# Antibody replacements against mannose-6-phosphate isomerase

The antibody Fv considered here covers a surface of strands and adjoining loops on a bacterial mannose-6-phosphate isomerase, where charged side chains lie among small hydrophobic patches.

Target sequence: MVTAYLALYERLIRLAARVDHRPWGSYYVYADRPDHKVKRIVVLPKKRLSLQLHHHRQEHWLVVAGRGIVTRNDERIEVGPGEAVDLPREARHRVENPGDEPLVFIEVQLGDSFGEDDIVRFEDDFGRAGTTSPDGR

Starting Fv: VH: QVQLQQSGPRLVRPSQTLSLTCAISGDSITNTNYKWNWIRQSPSRGLEWLGYTFVGRTTFNDYAVSVKSRITVNPDTSRNQFTLQLNSVTPEDTALYYCARAAPFGELDYWGQGTLVTVSS VL: QSALTQPASVSGSPGQSITISCTGTSSDIGDIDEVSWYQQHPDKAPKVLLYYVSKRASGVSSRFSGSKSGNTASLTISGLQAEDQADYHCSSETSDIRVVFGGGTKLTVL

Every structure and outcome below reflects a computed picture of the interface, not an experiment. Numbering runs sequentially along each chain rather than by an antibody scheme. Binder residues are marked heavy or light, and all others belong to the target.

## Heavy Lys35Glu/heavy Phe54Trp/light Ile32Tyr

Q: Heavy Lys35 forms a salt bridge with Glu96 but lies against like-charged Arg76. Heavy Phe54 rests on Ile69, and light Ile32 grazes Arg48. How does the triple mutant compare with the start?

A: It is predicted to be beneficial and becomes the working design. Heavy Glu35 pairs with Arg76, and heavy Trp54 spans Ile69 and Glu78. Light Tyr32 lies against Arg48 and Ser50 and hydrogen-bonds to the Arg48 backbone. Charge matching and broader packing may both help, but no replacement can be credited alone.

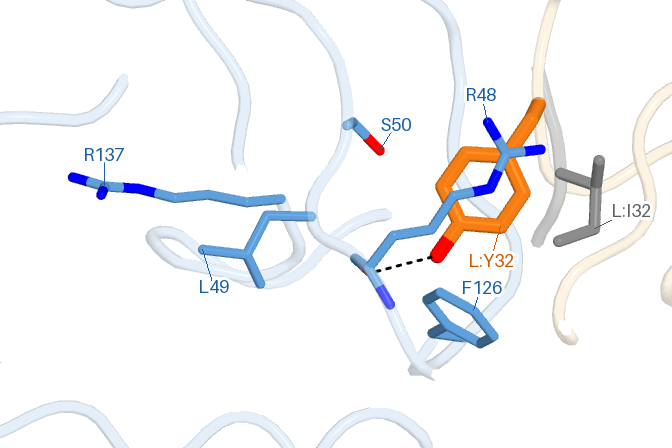
Light Ile32Tyr near Arg48, Leu49 and Ser50, with the old side chain gray, the new one orange and target residues blue. Dashes in these pictures mark polar contacts in a single prediction; the text counts only contacts that most of the models share.

## Heavy Gly56Phe

Q: Heavy Gly56 only brushes Glu78. What does adding a ring do?

A: The predicted effect is strongly deleterious, and the mutant cannot be placed reliably on the target. This CDR-H2 position may need glycine's small size or backbone freedom.

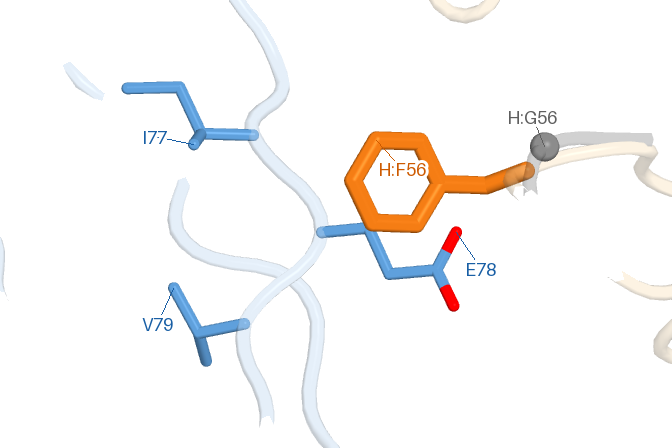
Heavy Gly56Phe overlaid on the working design's pose, near Ile77, Glu78 and Val79.

## Light Glu34Trp

Q: Light Glu34 forms salt bridges with Arg48 and Arg94. How does tryptophan fare?

A: It is predicted to be severely deleterious. No trustworthy complex emerges, plausibly because a bulky neutral ring cannot balance the arginines.

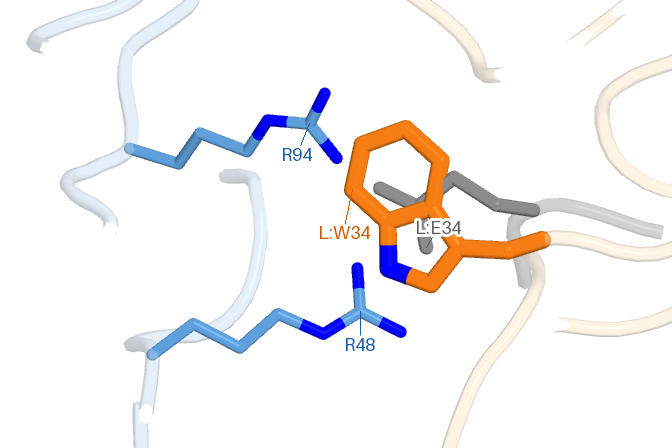
Light Glu34Trp overlaid on the working design's pose, beside Arg48 and Arg94.

## Light Glu34Asp

Q: What if light Glu34, the partner of Arg48 and Arg94, becomes aspartate?

A: The replacement is predicted to be neutral, and glutamate stays. Both salt bridges persist, suggesting that charge matters more here than length.

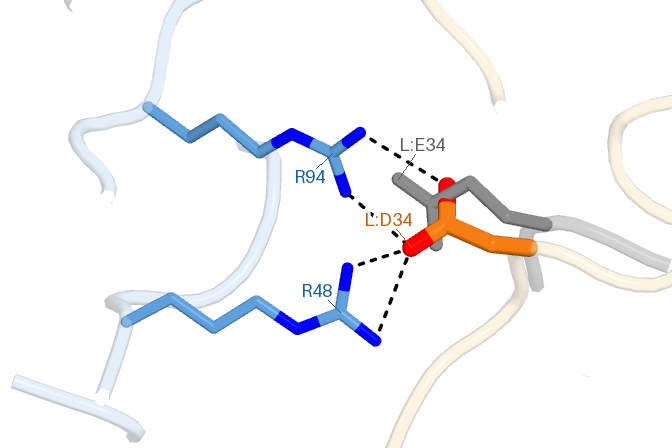
Light Glu34Asp with Arg48 and Arg94.

## Heavy Phe60Asp

Q: Heavy Phe60 sits against Ile69, Pro98 and Gly99. What follows from putting an acid there?

A: This mutant is predicted to be strongly deleterious and has no dependable pose. Aspartate probably gives up hydrophobic packing while bringing a charge into nonpolar surroundings.

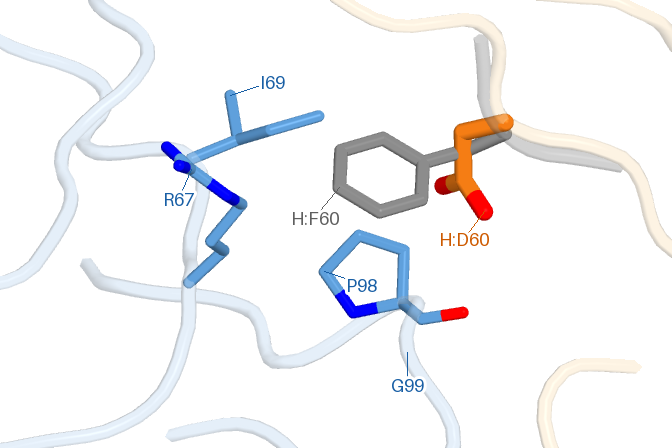
Heavy Phe60Asp overlaid on the working design's pose, near Ile69, Pro98 and Gly99.

## Light Asp33Ile

Q: Light Asp33 makes glancing contact with Phe122. How does a hydrophobic side chain compare?

A: Isoleucine is predicted to be highly deleterious. It contacts Phe122 and Glu123, but hydrogen bonds from light Tyr32 to Arg48 and from the heavy Pro104 backbone to Arg94 disappear, and heavy Phe105 leaves Leu51. The local packing seems to come at the expense of the wider fit.

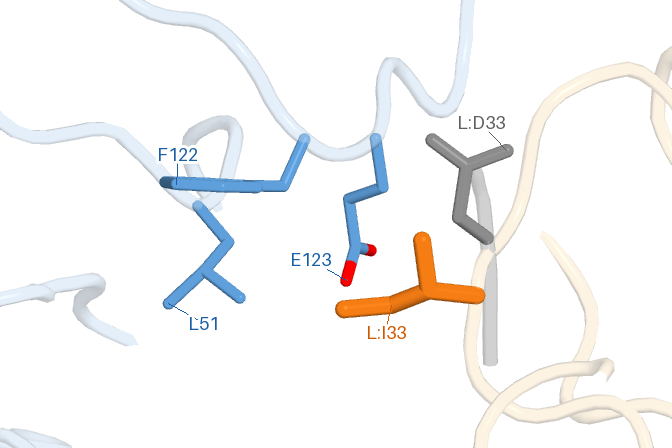
Light Asp33Ile with Leu51, Phe122 and Glu123.

## Heavy Asn33Trp/light Tyr32Glu/light Ile97Tyr

Q: Heavy Asn33 hydrogen-bonds to the Arg76 backbone, light Tyr32 engages Arg48 and Ser50, and light Ile97 touches Lys46, Lys47, Arg48 and Glu96. What does replacing all three do?

A: The combination is predicted to be deleterious. Heavy Trp33 spreads over Thr71 and Asp74 through Arg76, light Glu32 pairs with Arg48, and light Tyr97 hydrogen-bonds to Glu96 and the Asn97 backbone. These new contacts do not explain the decline, though losing the light Tyr32 ring may contribute.

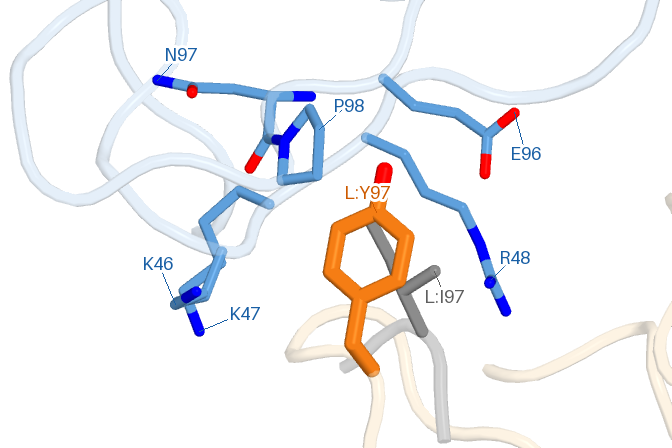
Light Ile97Tyr with Lys46, Glu96, Asn97 and Pro98.

## Heavy Thr32Asn/heavy Thr58Asn/light Asp33Lys

Q: Heavy Thr32 skims Arg76, heavy Thr58 hydrogen-bonds to Glu78, and light Asp33 just reaches Phe122. How does this mutant fare?

A: The prediction is strongly deleterious, with no reliable docked arrangement. Charge reversal at light position 33 is one suspect, given the isoleucine result, but the three effects cannot be separated.

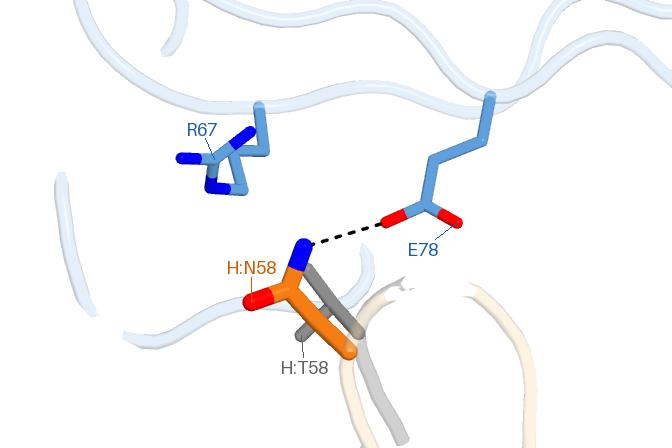
Heavy Thr58Asn with Arg67 and Glu78.

## Heavy Ala102Leu

Q: Heavy Ala102, in CDR-H3, has no consistent target contact. What does leucine do there?

A: It is predicted to be beneficial and joins the working design. Leucine also lacks a regular target partner. Elsewhere, heavy Thr32 gains a hydrogen bond to the Arg76 backbone, while light Glu93 loses its salt bridge with Arg48. The benefit may be indirect, perhaps through better support of the loop.

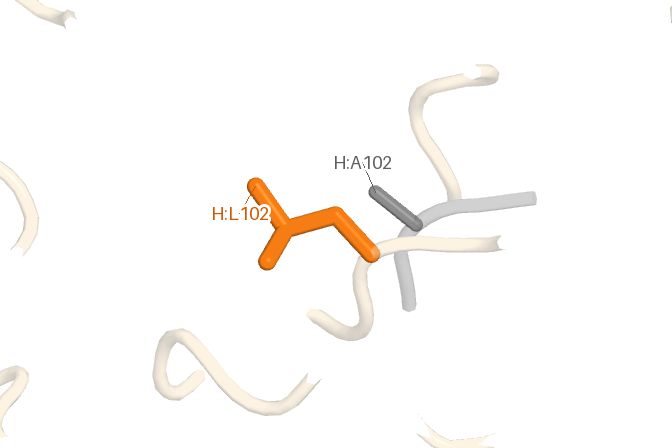
Heavy Ala102Leu, with no target residue near enough to draw.

## Light Tyr32Glu/light Glu34Asn/light Tyr52Ser

Q: Light Tyr32 covers Arg48 through Ser50, and light Glu34 pairs with Arg48 and Arg94. Light Tyr52 rests on Leu51, Arg92 and Phe122, hydrogen-bonding to Arg92 and the Arg121 backbone. What happens when all three change?

A: Together they are predicted to be severely deleterious. Light Glu32 pairs with Arg48, but light Asn34 scarcely reaches the arginines and light Ser52 has no lasting contact. Salt bridges gained by light Glu93 with both arginines apparently cannot offset the combined losses.

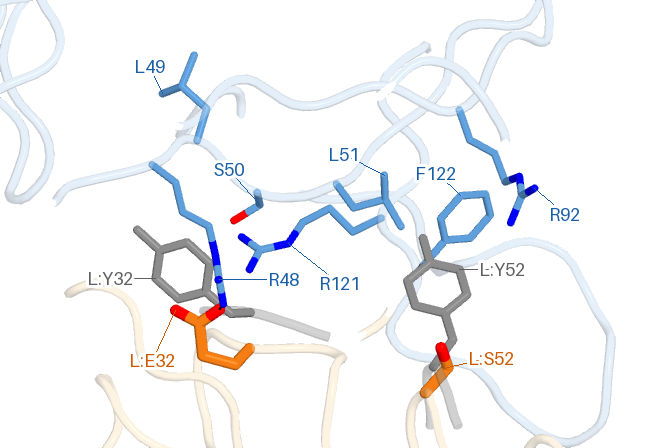
Light Tyr32Glu/light Tyr52Ser with Arg48, Ser50, Leu51, Arg92 and Phe122.

## Heavy Glu35Lys/heavy Ala103Gly/heavy Phe105Leu

Q: Heavy Glu35 pairs with Arg76 near like-charged Glu96, heavy Ala103 has no regular partner, and heavy Phe105 touches Leu51 and Asn73. What is the net effect of replacing them?

A: It is predicted to be neutral, so the working design stands. Heavy Lys35 pairs with Glu96 but crowds positive Arg76, heavy Gly103 makes a backbone hydrogen bond to Arg76, and heavy Leu105 only grazes Leu51. Gains and losses may cancel, and either charge at heavy position 35 meets both attraction and repulsion.

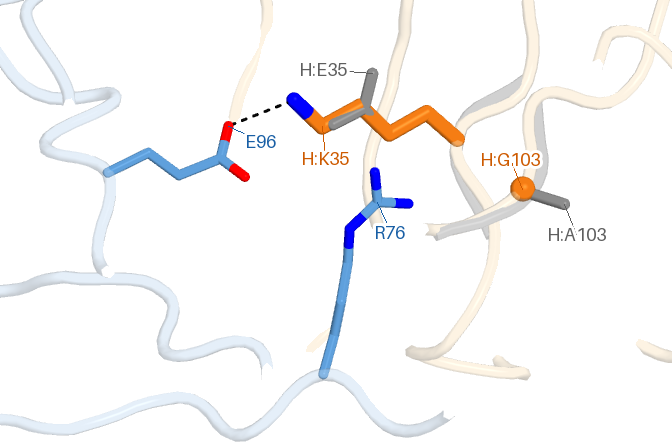
Heavy Glu35Lys/heavy Ala103Gly with Arg76 and Glu96.

## Heavy Asn33Asp

Q: Heavy Asn33 hydrogen-bonds to the Arg76 backbone. How does its acidic counterpart behave?

A: Aspartate is predicted to be strongly deleterious. The modelled hydrogen bond remains, so the contacts offer no explanation. Repulsion from nearby Asp74 and Glu75 is one possibility.

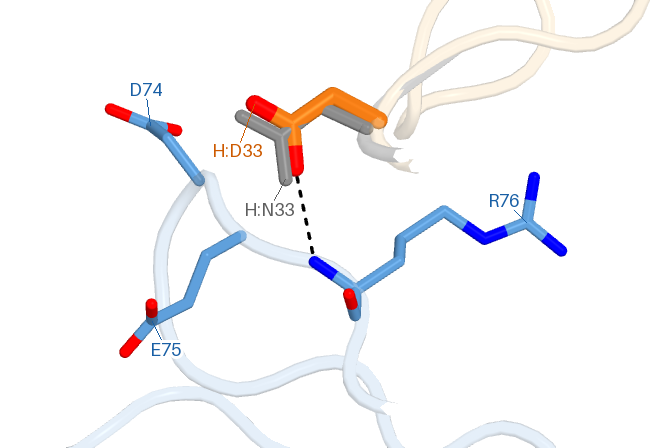
Heavy Asn33Asp with Asp74, Glu75 and Arg76.

## Heavy Asn33Thr

Q: What if threonine takes the place of heavy Asn33 at the Arg76 backbone?

A: The prediction is neutral, and asparagine is kept. Threonine merely brushes Asp74 and Arg76, so the hydrogen bond appears dispensable. That supports charge as the problem with aspartate.

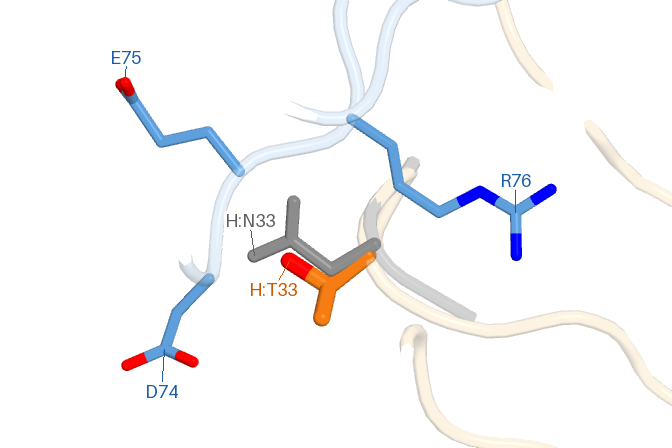
Heavy Asn33Thr with Asp74, Glu75 and Arg76.

## Heavy Thr58Val

Q: Heavy Thr58 hydrogen-bonds to Arg67 and Glu78, and its backbone also bonds to Glu78. What does exchanging its hydroxyl for a methyl do?

A: The exchange is predicted to be neutral and is not carried forward. Valine leans on Arg67 and keeps the backbone bond, while heavy Arg57 gains a salt bridge with Glu78. These contacts may compensate for the missing hydroxyl.

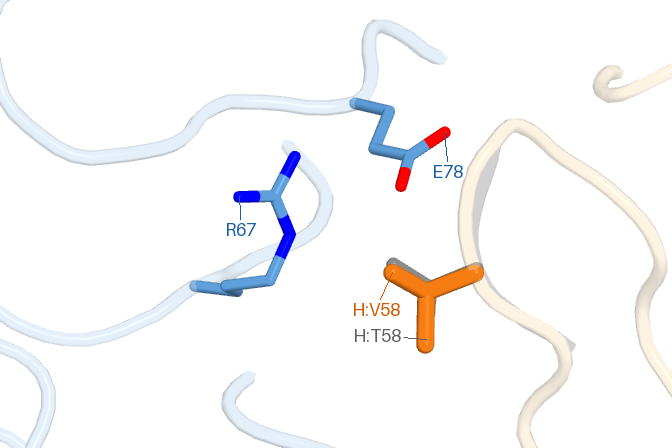
Heavy Thr58Val with Arg67 and Glu78.

## Heavy Pro104His

Q: Heavy Pro104 lies against Asp74 and Arg76, and its backbone hydrogen-bonds to Arg94. How does histidine compare?

A: It is predicted to be deleterious. Histidine keeps those contacts, but heavy Thr32 loses its bond to the Arg76 backbone. Proline's rigidity may help hold CDR-H3 in a suitable shape.

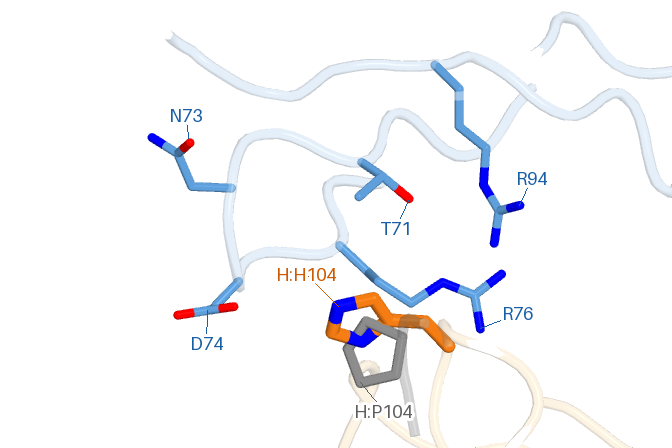
Heavy Pro104His with Asp74, Arg76 and Arg94.

## The resulting design and the target's preferences

The best design carries heavy Lys35Glu/heavy Phe54Trp/heavy Ala102Leu/light Ile32Tyr. Together these are predicted to be strongly beneficial relative to the start, and the interface is modelled with confidence.

Final Fv: VH: QVQLQQSGPRLVRPSQTLSLTCAISGDSITNTNYEWNWIRQSPSRGLEWLGYTWVGRTTFNDYAVSVKSRITVNPDTSRNQFTLQLNSVTPEDTALYYCARLAPFGELDYWGQGTLVTVSS VL: QSALTQPASVSGSPGQSITISCTGTSSDIGDYDEVSWYQQHPDKAPKVLLYYVSKRASGVSSRFSGSKSGNTASLTISGLQAEDQADYHCSSETSDIRVVFGGGTKLTVL

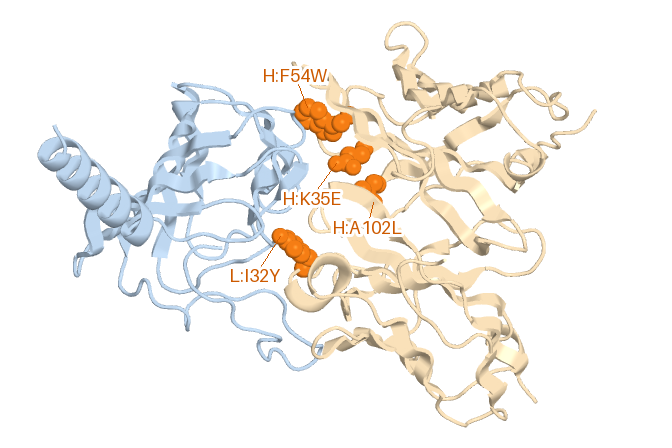
The whole final complex, with the target pale blue, the binder pale orange and side chains that differ from the start as orange spheres.

The predictions favor an acid of either length at light 34, facing Arg48 and Arg94, and a hydrophobic ring at heavy 60, over Ile69, Pro98 and Gly99. Tyrosines at light 32 and 52 and tryptophan at heavy 54 add broad packing, though their support comes only from combined replacements. Heavy 35 shows no clear charge preference.

Loop shape also appears to matter, with glycine favored at heavy 56, leucine at heavy 102 and proline at heavy 104. Aspartate is preferred at light 33, where it pairs with Arg121 in the final model. Heavy 33 accepts asparagine or threonine, and heavy 58 accepts threonine or valine.

The predictions argue against an acid at heavy 33 or 60, a bulky ring at heavy 56 or light 34, and isoleucine at light 33, whose added packing comes with losses elsewhere in the interface.